Interviewer: An aspartate in a target loop sits beside a tryptophan and takes hydrogen bonds from several nanobody residues. The protein is YtxJ, a bacillithiol system redox-active protein from Flavobacteriia, possibly just one domain of it.

The target sequence is: MKGVLPLTSVEELDKLDAHSNEGEGVLIYKHSTRCFISTMAERRLKDWDTGVLPIYYLDLLRYRDVSNEVSRRYGIQHQSPQLLWIKGGKCVEHTSHHGVSSEEIMDWMSHA

The starting nanobody is: EVQLVESGGGLVQAGGSLRLSCVASGITDGLKYMAWYRQPPGNERDWVATIIGERLIYADSVKGRFTVSRDNAKNTLYLQMNSLEPEDTATYYCWDQLRGIWGQGTLVTVSS

Computed backbone of the complex, before any changes:
């Protein structure tokens, strides 16, 4: 995916949280590299306009501790794959599995 | 077949104005999810502005100077650029988020 930011540590999650106070916030995309559903979700995100709403990519197989902290910090039960919109340090929308798509992000933003 | 064609670029003095057009042929469902990007000479494409539904969202570097609008009857997206600076020199592209397509670009050169 073009223009995504890696999310590989709790330190980067702190930076992400601060970044969420700018513009329209940020997205966290949780992805499992062993999961066909995650592969399909990634395809549905491939052309997202990361300039307007950046994506932080979280590899669930490598960074389970970061995934656990995301769930704890924002209060959203973990799913795989999962997409979370973080704005002003809060999760304002989330979706999982088949709901992970550029179309869902566009729908969220058009109603915000 | 869907195409985006930008026009309206040219040479303009600093402080001047230009209006860019992006004509979207083959689109029948409106221009709900569109963006302007620009590529300065020798640099990567930078996000300029996005339309999502009824929302208009601008990069900080262009807020107050650039205005995006659309005319769905003409399938045309506009970028009104005022108070142009030499740093605005770039090839300007429109982007259709739904279809993942770029226009061919129109060159804007701002001279001091």

How is it held?

Designer: Every structure and outcome here comes from a model's prediction of the interface, with nothing measured in a lab. Numbering runs sequentially along each chain, without an antibody scheme. That aspartate, the target's Asp49, hydrogen bonds to binder Tyr37, Thr50 and Gln97. The nanobody also covers a target helix carrying Met106, Met109 and Ser110.

Interviewer: The first trial changes the binder's tyrosine 33 to isoleucine and isoleucine 57 to phenylalanine. What do the originals touch?

Designer: Tyr33 rests on target Met106, and Ile57 on target Glu24 and Val52. The pair is predicted to diminish binding sharply. The model finds no reliable placement, and neither replacement can be blamed individually.

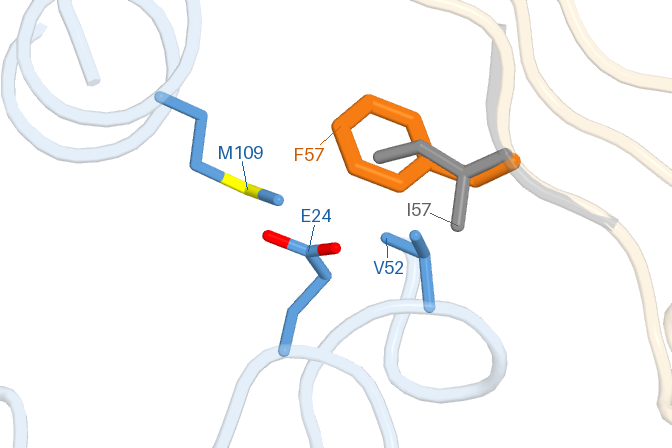
Binder isoleucine 57 to phenylalanine, overlaid on the earlier pose, with the old side chain gray, the new orange, and target Glu24, Val52 and Met109 blue. The close-ups each come from a single predicted structure, whose polar contacts are dashed; the text follows the consensus of the predictions, so the two can differ.

Interviewer: What about tyrosine 33 to phenylalanine alone, against target Met106?

Designer: That is predicted to diminish binding greatly, leaving the docking uncertain. Only a hydroxyl is removed, so it probably matters, though the contacts don't show why.

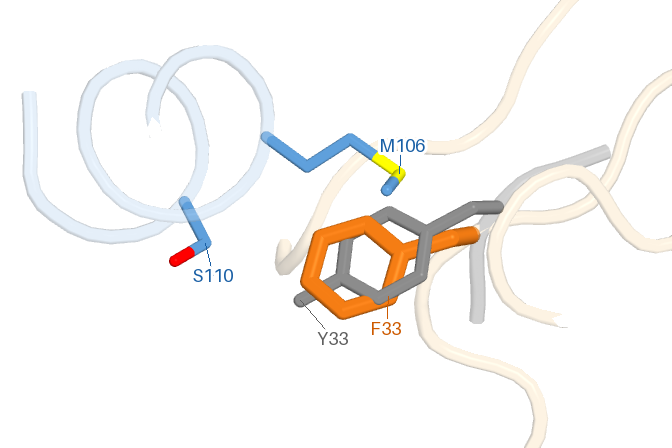
Binder tyrosine 33 to phenylalanine, near target Met106 and Ser110.

Interviewer: And glycine 30 to aspartate, in CDR1?

Designer: Gly30 has no consistent contact with the target. The replacement is predicted to boost binding, so it enters the working design. Asp30 makes no lasting contact either. It might restrain the loop, but the contacts offer no explanation.

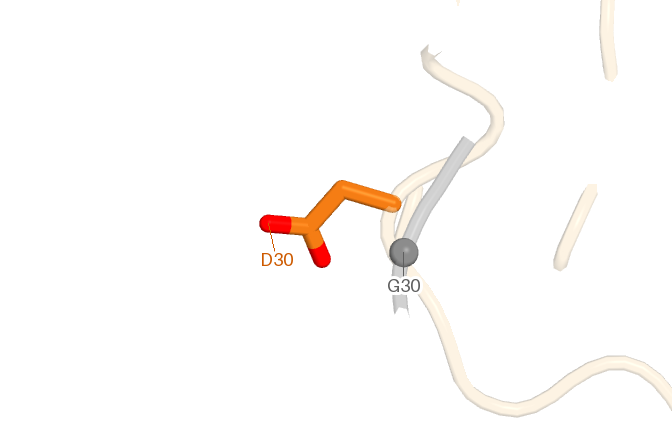
Binder glycine 30 to aspartate, with no target residue close enough to draw.

Interviewer: What comes of isoleucine 57 to phenylalanine with leucine 98 to tyrosine?

Designer: Ile57 lies against target Glu24 and Val52, and Leu98 against target Met106. Together they are predicted to diminish binding heavily. Phe57 adds target Met109 and Tyr98 keeps Met106, but binder Ile52 loses a contact with Met106. Perhaps the two larger rings shift the fit along the helix.

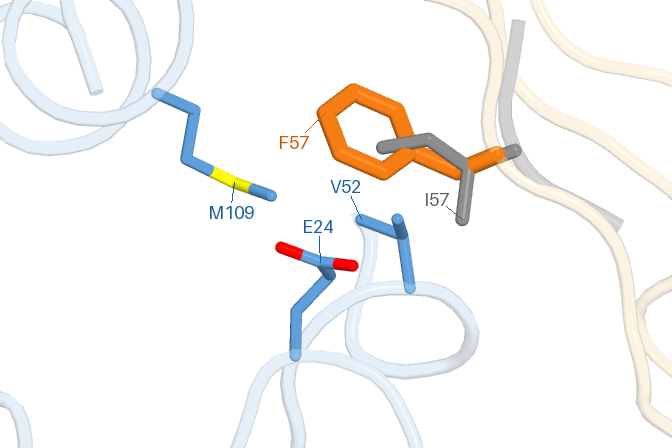
Binder isoleucine 57 to phenylalanine, beside target Glu24, Val52 and Met109.

Interviewer: Suppose isoleucine 57 to phenylalanine comes with glutamine 97 to phenylalanine.

Designer: Ile57 has the same partners. Gln97 hydrogen bonds to the backbone of target Asp47 and Asp49 and touches Trp48 and Met106. This combination is predicted to boost binding, and both replacements are carried forward. Phe57 again reaches Met109, while Phe97 lies against Trp48, Asp49 and Met106. Binder Trp95 gains target Trp48, and binder Arg55 loses its salt bridge to target Glu24. Broader nonpolar packing plausibly outweighs the lost polar bonds, though the credit can't be divided.

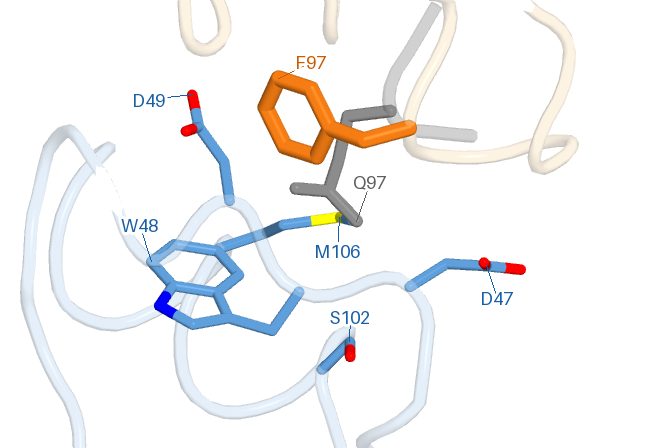
Binder glutamine 97 to phenylalanine, among target Asp47, Trp48, Asp49, Ser102 and Met106.

Interviewer: How does threonine 50 to glutamate fare?

Designer: Thr50 hydrogen bonds to target Asp49 and touches Val52. Glutamate is predicted to diminish binding severely, and no dependable pose emerges. It probably trades a hydrogen bond donor for a longer, negative side chain facing another negative charge.

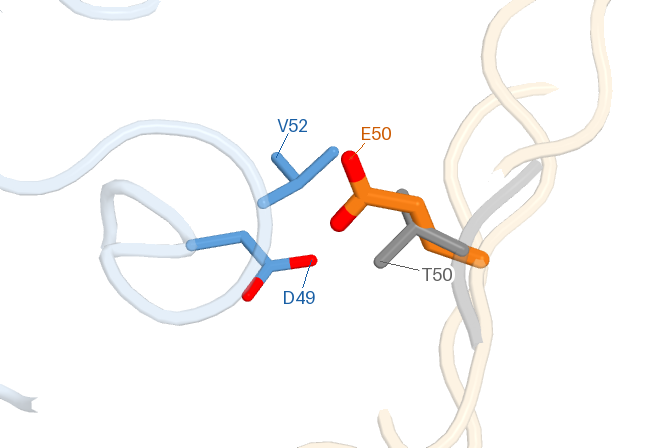
Binder threonine 50 to glutamate, overlaid on the earlier pose beside target Asp49 and Val52.

Interviewer: What about phenylalanine 57 to serine with tryptophan 95 to phenylalanine?

Designer: Phe57 covers target Glu24, Val52 and Met109, and Trp95 covers target Asp47, Trp48 and Asp49. Shrinking both is predicted to diminish binding by a wide margin. The model can't settle on a complex. Lost packing is a likely cause, at either position or both.

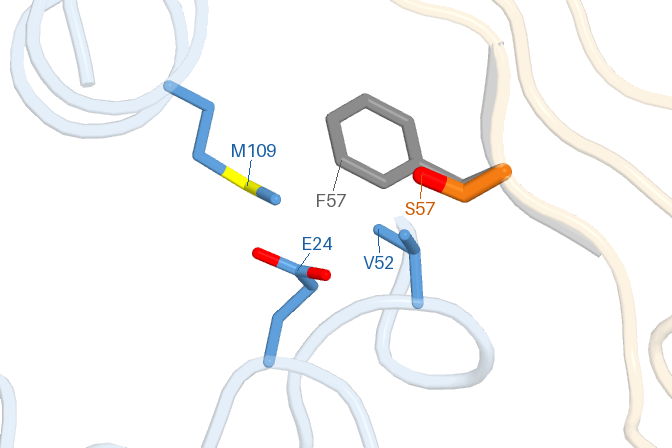
Binder phenylalanine 57 to serine, overlaid on the earlier pose near target Glu24, Val52 and Met109.

Interviewer: And phenylalanine 57 to tyrosine with glycine 100 to histidine?

Designer: Phe57 has those same three neighbours, while Gly100 only grazes target Asp47. The predicted effect is to diminish binding drastically, again without a trustworthy pose. Histidine may crowd the target loop, but this trial can't separate the replacements.

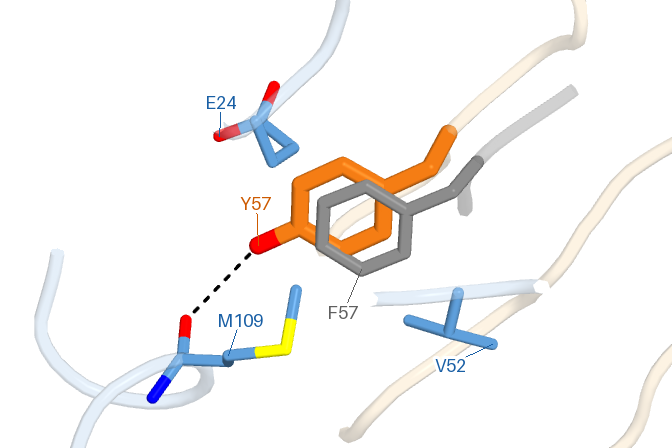
Binder phenylalanine 57 to tyrosine, with target Glu24, Val52 and Met109.

Interviewer: What does phenylalanine 57 to tyrosine do alone, against those same residues?

Designer: It is predicted to diminish binding, though less than the pair, suggesting His100 adds harm of its own. Tyr57 keeps all three contacts, so they don't explain the drop. Its hydroxyl may be costly to bury near target Val52 and Met109.

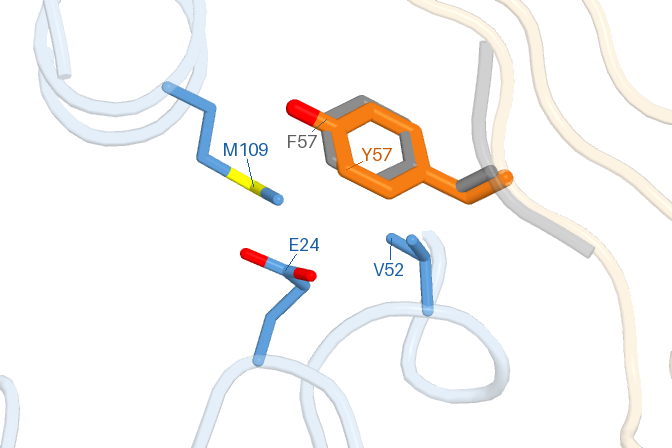
Binder phenylalanine 57 to tyrosine alone, facing target Glu24, Val52 and Met109.

Interviewer: What happens with phenylalanine 97 to asparagine?

Designer: Phe97 spans target Trp48, Asp49 and Met106. Asparagine is predicted to diminish binding steeply. It retains only Met106, and binder Leu98 loses its own contact there. A short polar side chain seems unable to bridge loop and helix.

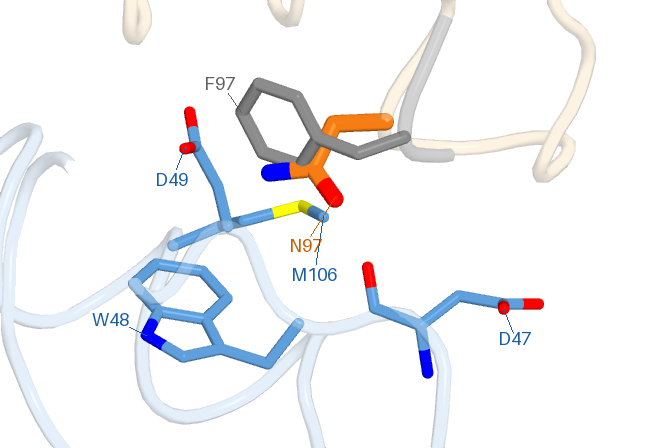
Binder phenylalanine 97 to asparagine, near target Asp47, Trp48, Asp49 and Met106.

Interviewer: And phenylalanine 97 to methionine, in that same space?

Designer: This is predicted to diminish binding too, less than asparagine does. Met97 reaches target Asp49 and Met106 but misses Trp48, and binder Leu98 again leaves Met106. A flexible nonpolar chain apparently substitutes only partly for a flat ring.

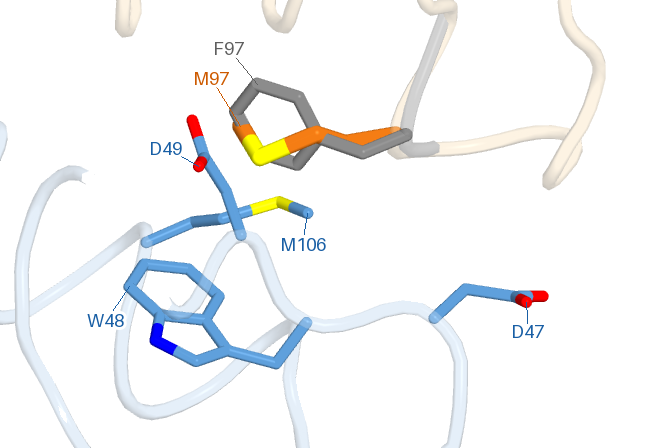
Binder phenylalanine 97 to methionine, near target Asp47, Trp48, Asp49 and Met106.

Interviewer: What about threonine 50 to methionine?

Designer: Giving up Thr50, with its bond to target Asp49 and contact with Val52, is again predicted to diminish binding greatly. No convincing arrangement appears. Methionine is neutral, so repulsion can't explain both results here. Both replacements are longer and lack the hydroxyl, suggesting a need for a compact donor.

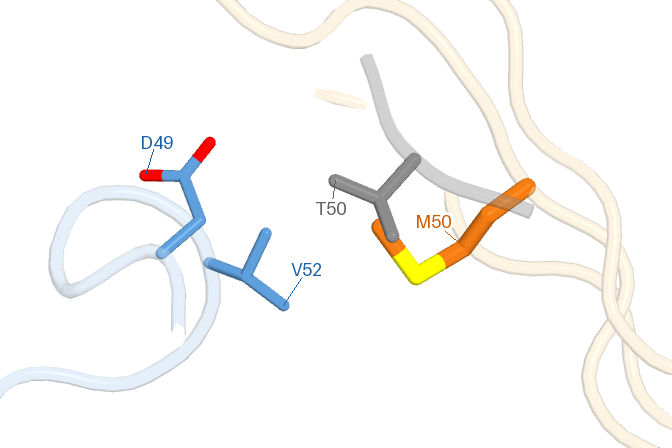
Binder threonine 50 to methionine, overlaid on the earlier pose beside target Asp49 and Val52.

Interviewer: How about leucine 98 to tyrosine by itself?

Designer: Leu98 touches only target Met106. Tyrosine is predicted to boost binding and joins the working design. It keeps Met106 and reaches target Glu103, which probably helps by covering more of the helix. The earlier variant with Tyr98 differs only in having Gln97, so the benefit may depend on Phe97 next door.

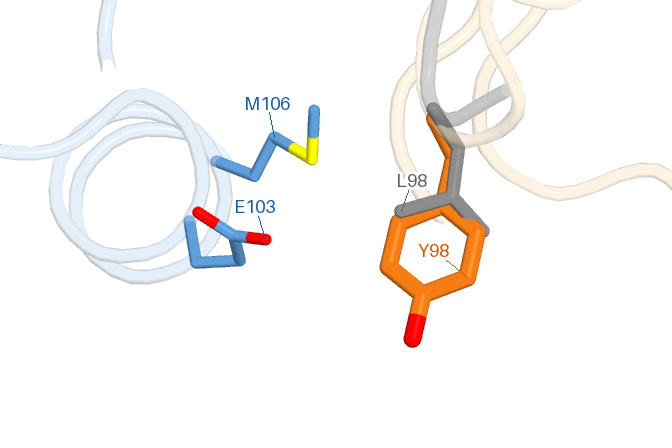
Binder leucine 98 to tyrosine, beside target Glu103 and Met106.

Interviewer: And alanine 35 to asparagine?

Designer: Ala35 just brushes target Asp49. The replacement is predicted to diminish binding strongly, and the pose becomes unreliable. Asparagine could in principle hydrogen bond to aspartate, but there may be no room for it.

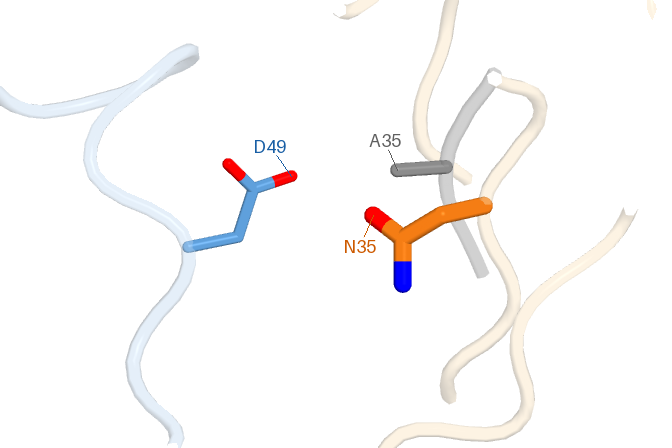
Binder alanine 35 to asparagine, overlaid on the earlier pose near target Asp49.

Interviewer: What does glycine 53 to tyrosine do?

Designer: Gly53 makes marginal contact with target Ser110. Tyrosine is predicted to diminish binding by a large amount. Its ring hardly engages Ser110 either, although binder Arg55 now touches that residue. The contacts don't account for the loss; the CDR2 turn may need glycine's flexibility.

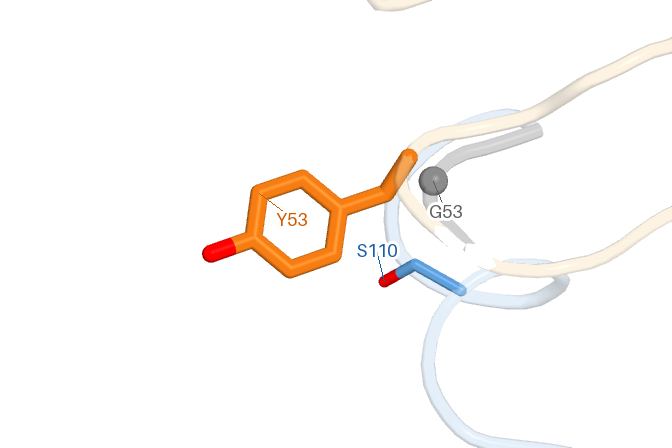
Binder glycine 53 to tyrosine, near target Ser110.

Interviewer: And phenylalanine 97 to leucine?

Designer: Replacing the ring that meets target Trp48, Asp49 and Met106 is predicted to diminish binding. Leu97 keeps only Asp49, and binder Tyr98 loses Met106. As with asparagine and methionine, position 98 comes off the helix, so Phe97 probably supports its neighbour.

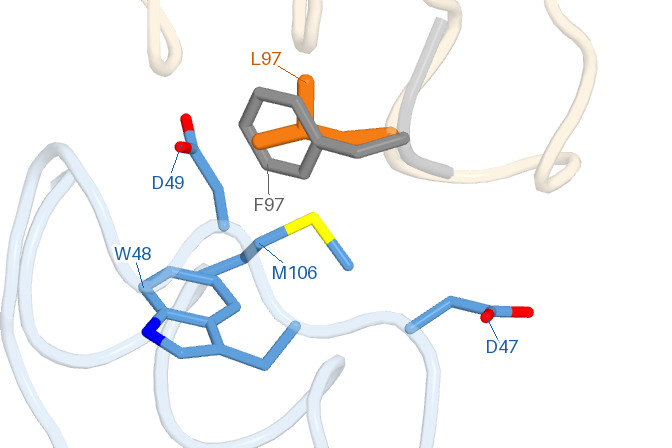
Binder phenylalanine 97 to leucine, near target Asp47, Trp48, Asp49 and Met106.

Interviewer: Which design comes out best overall?

Designer: The one carrying Asp30, Phe57, Phe97 and Tyr98. Together these are predicted to boost binding greatly over the start, and the modelled interface is confident.

Its sequence is: EVQLVESGGGLVQAGGSLRLSCVASGITDDLKYMAWYRQPPGNERDWVATIIGERLFYADSVKGRFTVSRDNAKNTLYLQMNSLEPEDTATYYCWDFYRGIWGQGTLVTVSS

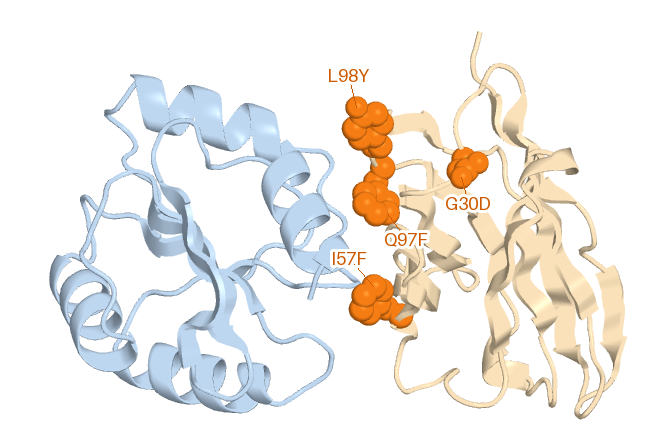
The final complex, target pale blue and binder pale orange, with side chains that differ from the start as orange spheres.

Interviewer: What does this target want from a binder?

Designer: The predictions favor small-scale polar pairing at the target's Asp49, surrounded by aromatic packing. Binder Tyr37 and a compact Thr50 supply the hydrogen bonds, while binder Trp47 and Trp95 lie along that target loop. Phenylalanine suits binder position 97, bridging target Trp48 and Met106, and position 57, against target Val52 and Met109. Binder Tyr33, hydroxyl included, covers Met106, as does Tyr98 when Phe97 accompanies it. Binder Ile52 and Arg55 hold the helix end, and Asp30 is favored without touching the target.

The predictions disfavor longer side chains lacking a hydroxyl at binder position 50, tyrosine at 57, and the nonaromatic residues tried at 97. They also argue against enlarging binder Ala35, Gly53 and probably Gly100, where a faint contact need not mean spare room.